Interviewer: The target is a DUF2383 domain-containing protein, with this sequence: MNTNTTAPNEVVKECIDTCNSLLRGELSAVETYQKAIDKFDDDVFVTQLKDLQRSHMDSVSELRKHVIEMNGNPESDSGAWGNFANGVQSAANFFGDNAALSSLEAGEAYGQKDYENALEKDIMPEARALIQTTLLPRCRRNQEILDALEEAA

The starting design is a 68-residue minibinder: SIREQLEEARKMYEEDKDPKIKKAILLFGLALNLIILGDDDGDGFDGLSPEQKDFIRFLVERAAEELQ

Predicted complex (target, then binder):
Amino acid sequence: MNTNTTAPNEVVKECIDTCNSLLRGELSAVETYQKAIDKFDDDVFVTQLKDLQRSHMDSVSELRKHVIEMNGNPESDSGAWGNFANGVQSAANFFGDNAALSSLEAGEAYGQKDYENALEKDIMPEARALIQTTLLPRCRRNQEILDALEEAA
Amino acid sequence: SIREQLEEARKMYEEDKDPKIKKAILLFGLALNLIILGDDDGDGFDGLSPEQKDFIRFLVERAAEELQ
């Protein structure tokens, strides 16, 4: 009789689900920054927004790689998060470029909270290290950049 | 409701042009837009995905913090 229950398999499964949730958020960020880039005319702001977008593209690549290393199926699109990108564009159309920057900052702050919550979960050590050493610091740096852009605008 | 909080923030802004109140108005407005854009079935907020609900709740909480 085989009654095995594998706690390690449940940890791996939860880690895959967590990383895929974070990945969907990062894919949404890439889409959202693209909408903002298309909206702004100022070369300095556009350059900074492109750098922020590349930061999220790097996070996408790293999360995708880690999901694959765990034998998971990485998400390929943001899912329902596509509405956030459209909401940011709508805010910019009605309230100007400062509304888009404030919306992007709120998205970054949410992403930081999401990474912090992930660290409270029972996830694989490799995923924990990736978040602590790379993804979360990147998110904090992005918020600092956006804060500076909001003040300059 | 989010709509009521938005209207209260707008009244506050008419009396005091504080940038924090303006930011709260924008965040409440974004939350409402996300509900509208995500509401394919007419269920409103309750019909949204757990991720969408959590983000909208985050926006509302952040907006309220700006008003404190």

How does it sit on the target?

Designer: All structures and outcomes here are computed predictions, not laboratory measurements. The binder lays its second and third helices across a largely helical site. On helix 2, L26, L30, L34 and L37 cover a strip between target N83 and S103, while K23 forms a salt bridge with target E105. On helix 3, F55 and F58 both rest against target Y110, D54 pairs with target K113, and R62 also pairs with target E105.

Interviewer: Each trial edits the best design so far, the reference. Is the interaction likely to be reinforced by L26I?

Designer: Yes, it is predicted to be reinforced, and I26 is carried forward. Leucine lies against target F95 and A99; isoleucine keeps both and adds S102. Branching closer to the backbone may fit this spot better without adding bulk.

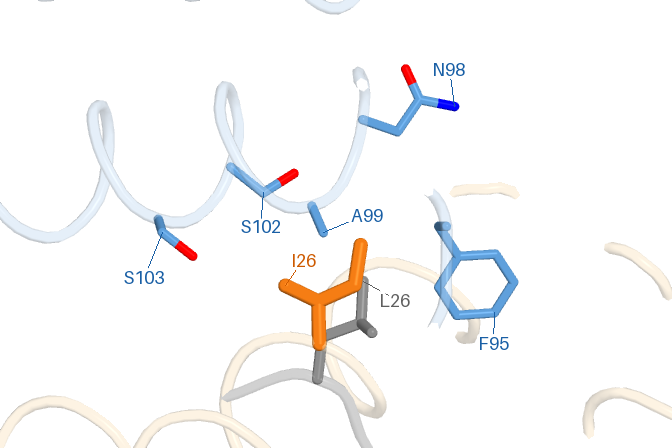
Binder edit L26I, with the old side chain gray, the new one orange, and target F95, N98, A99, S102 and S103 blue. Here and below, any dashes link polar atoms that lie close in one sampled model; the description keeps to bonds found in a majority of the models.

Interviewer: How does K23G with F58Y compare with the reference in affinity?

Designer: It is predicted to fall far short, with no reliable placement on the target. In the reference, K23 touches target S102 and pairs with E105 and E150, while binder F58 meets target A109, Y110 and K113. Glycine removes a charge and can loosen a helix, and tyrosine adds a hydroxyl. Either edit could be responsible.

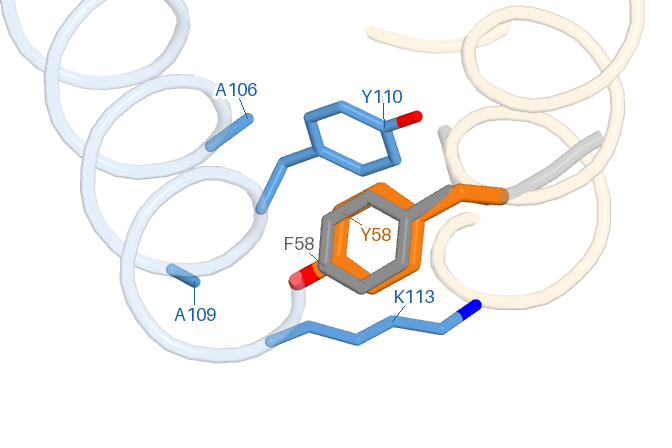
F58Y beside target A106, A109, Y110 and K113.

Interviewer: Does L37M outperform the reference at binding?

Designer: No, they are predicted to perform alike, so L37 stays. Methionine keeps leucine's contacts with target N83 and N86 and also reaches G87, to no evident benefit.

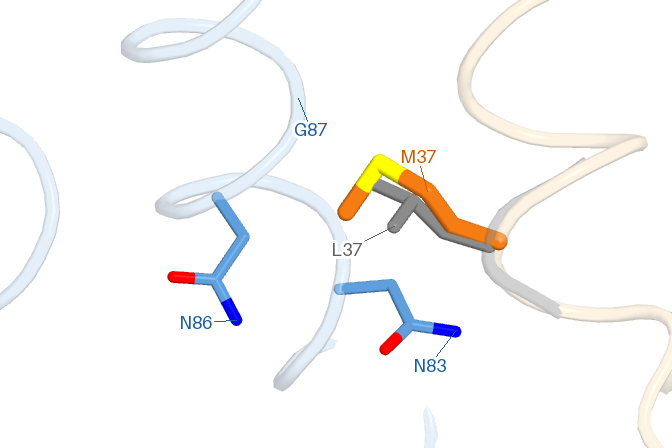
L37M with target N83, N86 and G87.

Interviewer: Is L59A, on helix 3, likely to reinforce the interaction?

Designer: No, it is predicted to undermine it. L59 only grazes target A106, and alanine has no stable contact. Elsewhere, binder K23 loses target S102 and E150, and binder R62 loses target A106, although binder N33 gains a hydrogen bond to the target's N83 backbone. The leucine may help hold other interface residues in place.

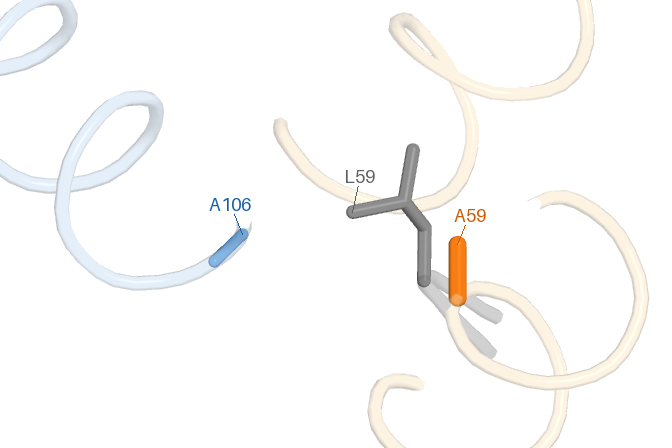
L59A next to target A106.

Interviewer: How does F58I compare in affinity?

Designer: It falls far short in the prediction, and no dependable bound arrangement emerges. Isoleucine is hydrophobic too, but probably cannot replace the flat ring lying against target A109, Y110 and K113.

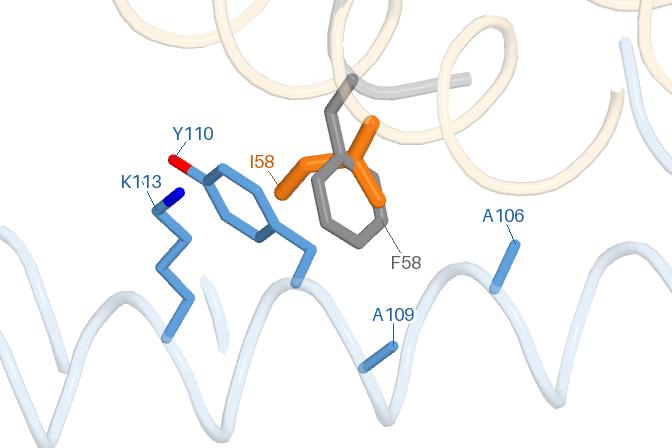
F58I with target A106, A109, Y110 and K113.

Interviewer: Does N33I outperform the reference?

Designer: Yes, by a large predicted margin, and I33 is carried forward. On helix 2, asparagine only brushes target G87, S90 and A91, whereas isoleucine settles against them. Such small residues leave room on the target helix, and a hydrophobic side chain can plausibly cover it without the cost of burying a polar amide.

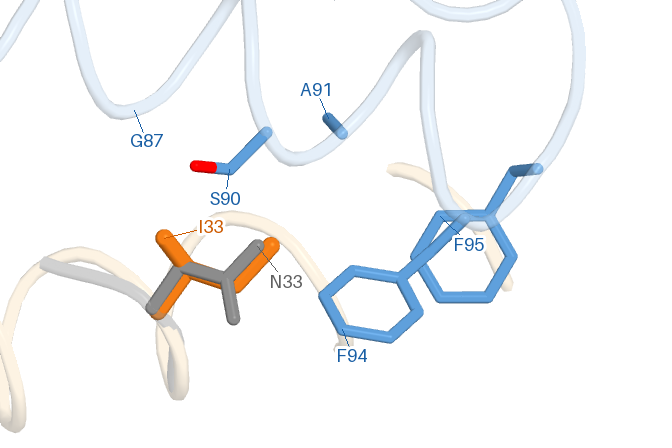
N33I facing target G87, S90, A91, F94 and F95.

Interviewer: Are D16E and D54N together likely to reinforce the interaction?

Designer: Yes, it is expected to be reinforced, and both join the reference. Loop position 16 has no lasting target contact either way. D54 lies against target Y110, hydrogen-bonds to it and pairs with target K113; N54 merely skims Y110. On binder helix 1, L6 gains target F94 and F95, and A9 gains F95, while binder I25 and L34 lose target F95 and F84, respectively. A small shift of the binder may outweigh the lost salt bridge, but neither edit can be credited alone.

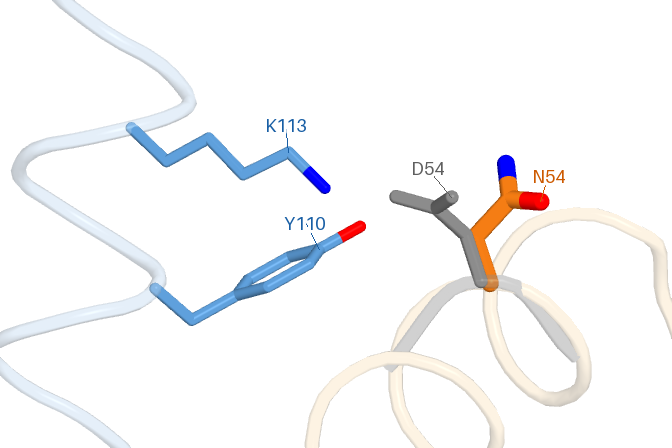
D54N beside target Y110 and K113.

Interviewer: How does A9M compare in affinity?

Designer: It is predicted to match the reference closely, so A9 stays. Both side chains touch target F95. Binder I25 regains that ring as binder L6 loses it, which looks like an even exchange.

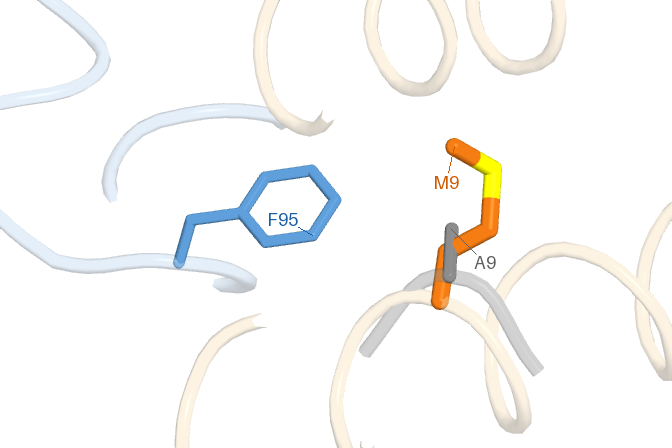
A9M next to target F95.

Interviewer: Does N54M with F58K outperform the reference?

Designer: No, it is predicted to underperform. Position 54 still only skims target Y110. Lysine at 58 keeps Y110 but loses target A109 and K113, though binder L34 regains target F84. Replacing a ring with a positive charge near K113 is a plausible cause, but the edits are not separated.

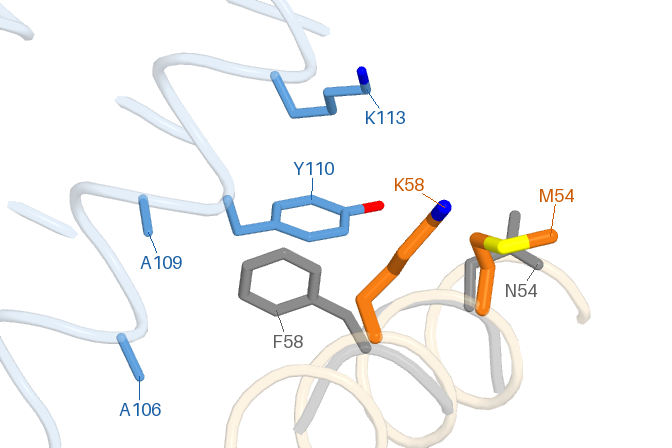
F58K and N54M with target A106, A109, Y110 and K113.

Interviewer: Are Q5I and L30I likely to reinforce the interaction?

Designer: No, they are predicted to undermine it severely. Position 5, on helix 1, holds no target contact before or after. At 30, isoleucine keeps target S103 but trades G87 for A91. Binder I26 loses target S102, while binder L34 gains target F84. The altered branching may disturb how helix 2 sits, though Q5I could contribute.

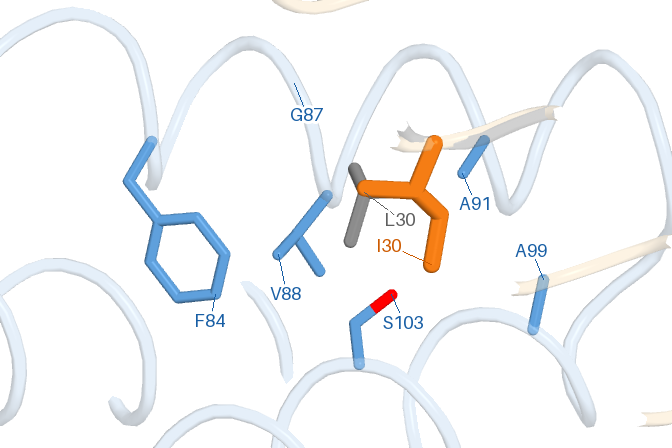
L30I among target F84, G87, V88, A91, A99 and S103.

Interviewer: How does Y13W with L30W compare in affinity?

Designer: It is predicted to fall short. On helix 1, W13 touches target F95 as tyrosine does. W30 keeps target G87 and S103, adds F84, V88 and A91, and hydrogen-bonds to the G87 backbone. Yet binder A9 loses target F95, and binder I26 loses target S102. The added bulk, at either position, may lift neighbours away.

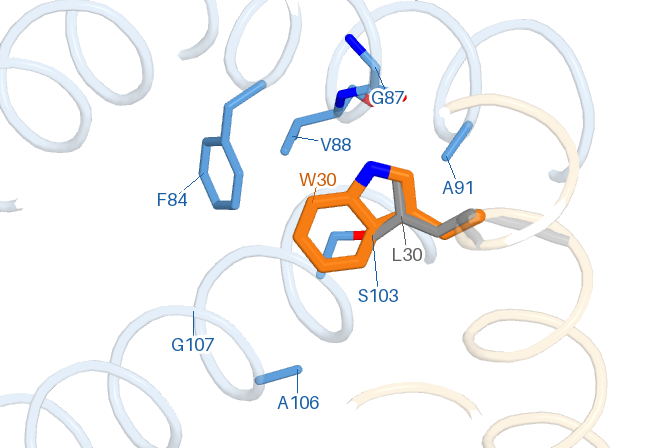
L30W among target F84, G87, V88, A91, S103, A106 and G107.

Interviewer: Does E14K outperform the reference?

Designer: No, their computed binding is alike, so E14 stays. Neither side chain at this helix 1 position steadily engages the target, which may be why reversing the charge matters little. Binder R10 gains a hydrogen bond to the target's F94 backbone without apparent benefit.

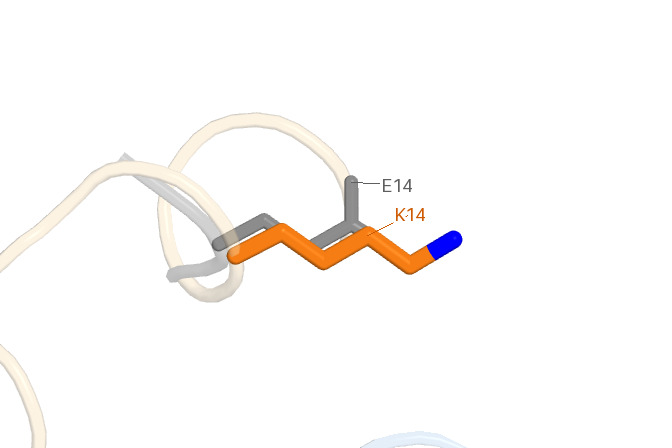
E14K, with no target residue close enough to draw.

Interviewer: Is R62F likely to reinforce the interaction?

Designer: No, it is predicted to undermine it greatly, leaving the binder's placement uncertain. R62 forms a salt bridge with target E105 and leans on A106. Phenylalanine offers that glutamate no countercharge, which probably explains the loss.

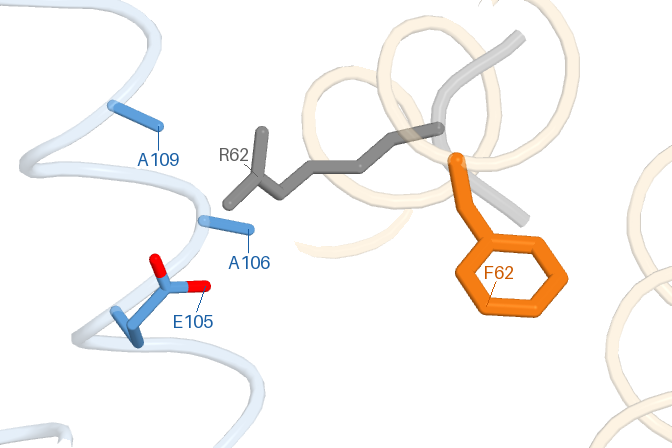
The R62F variant laid onto the earlier design's pose, with target E105, A106 and A109.

Interviewer: How does Y13D compare in affinity?

Designer: It is expected to match the reference closely, and Y13 stays. Aspartate still touches target F95, though binder I26 loses target S102. The contacts do not explain why so large a chemical change is tolerated.

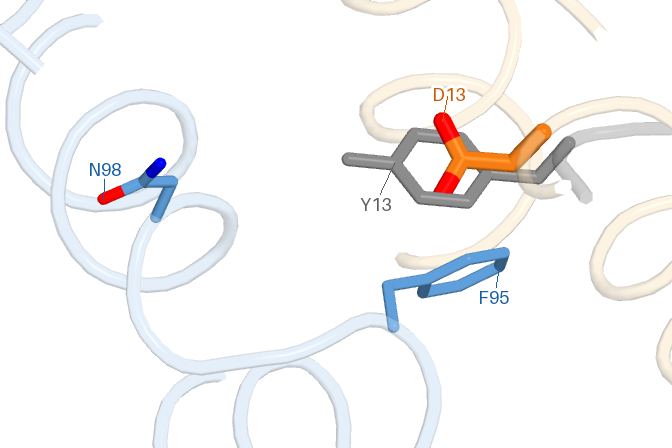
Y13D beside target F95 and N98.

Interviewer: Does I26Y outperform the reference?

Designer: No, it underperforms by a large predicted margin. Tyrosine keeps target F95, A99 and S102, adds A91 and S103, and hydrogen-bonds to S103 and the A99 backbone. Binder L34 also gains target F84. Those gains do not explain the result; perhaps the ring crowds a space sized for leucine or isoleucine.

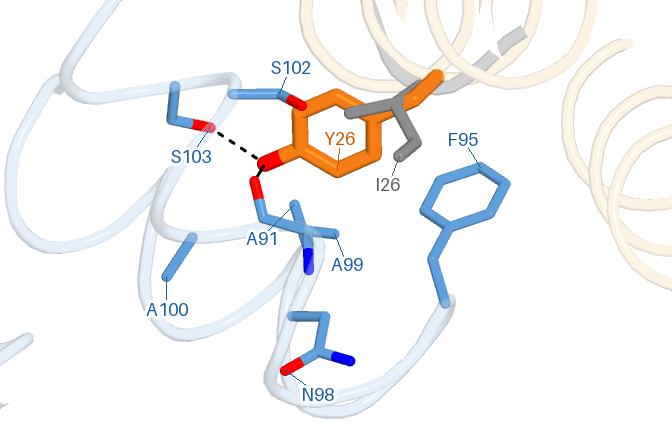
I26Y among target A91, F95, N98, A99, A100, S102 and S103.

Interviewer: Is G29M, on helix 2, likely to reinforce the interaction?

Designer: No, the modelled interaction is much weaker. Glycine scarcely reaches target F95, while methionine presses against it. Binder R10, L30 and L34 gain target F95, A92 and F84, respectively, but binder L6 loses target F94 and F95, and binder A9 loses F95. Methionine may occupy room that helix 1 needs.

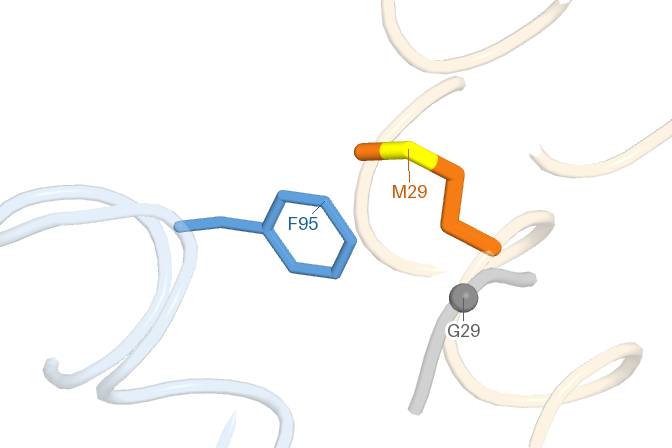
G29M next to target F95.

Interviewer: How does R62K compare in affinity?

Designer: It is predicted to match the reference closely, so R62 stays. Lysine preserves the salt bridge with target E105 and the contact with A106. Set beside R62F, this suggests that positive charge matters more than arginine's particular shape.

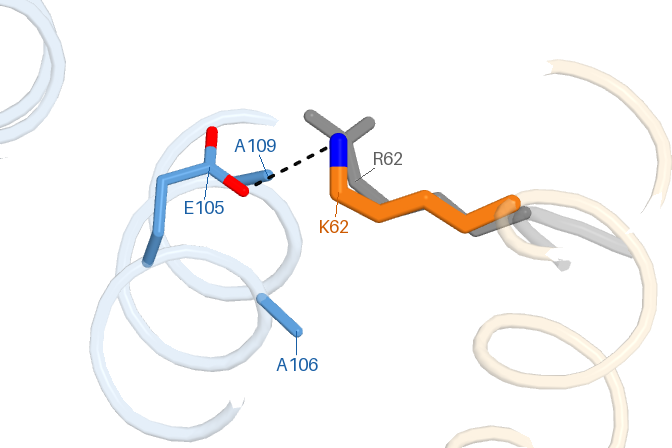
R62K with target E105, A106 and A109.

Interviewer: Which design comes out best overall?

Designer: The one carrying D16E, L26I, N33I and D54N, which is predicted to bind far better than the start: SIREQLEEARKMYEEEKDPKIKKAIILFGLALILIILGDDDGDGFDGLSPEQKNFIRFLVERAAEELQ

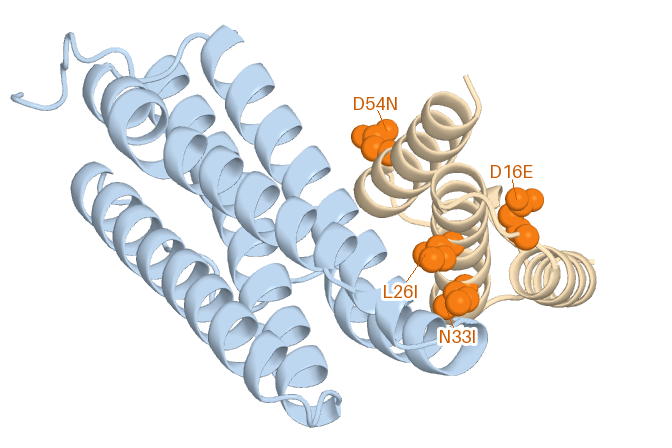
The whole final complex, with the target pale blue, the binder pale orange, and side chains that differ from the start as orange spheres.

Interviewer: What does this target want from a binder?

Designer: The predictions favor medium-sized hydrophobic side chains along helix 2. Isoleucine at 33, over target G87, S90 and A91, gives the largest gain, and isoleucine at 26 suits target F95, A99 and S102. Leucine remains the choice at 30, and 37 accepts leucine or methionine. Glycine at 29 appears to leave room for binder L6, A9, R10 and Y13 around target F94 and F95.

On helix 3, they favor phenylalanine at 58 against target A109, Y110 and K113, leucine over alanine at 59, and a positive charge at 62 for target E105. Binder F55 stays against target W81, F84, G107 and Y110, and binder K23 pairs with target E105 and E150, though neither is tested alone.

They disfavor tyrosine at 26, methionine at 29, and losing the ring at 58 or the charge at 62. Both variants that change position 30 also fare worse, each alongside another edit. Extra contacts alone are a poor guide: a side chain seems to help when it fits the available space and lets the rest of the binder sit well.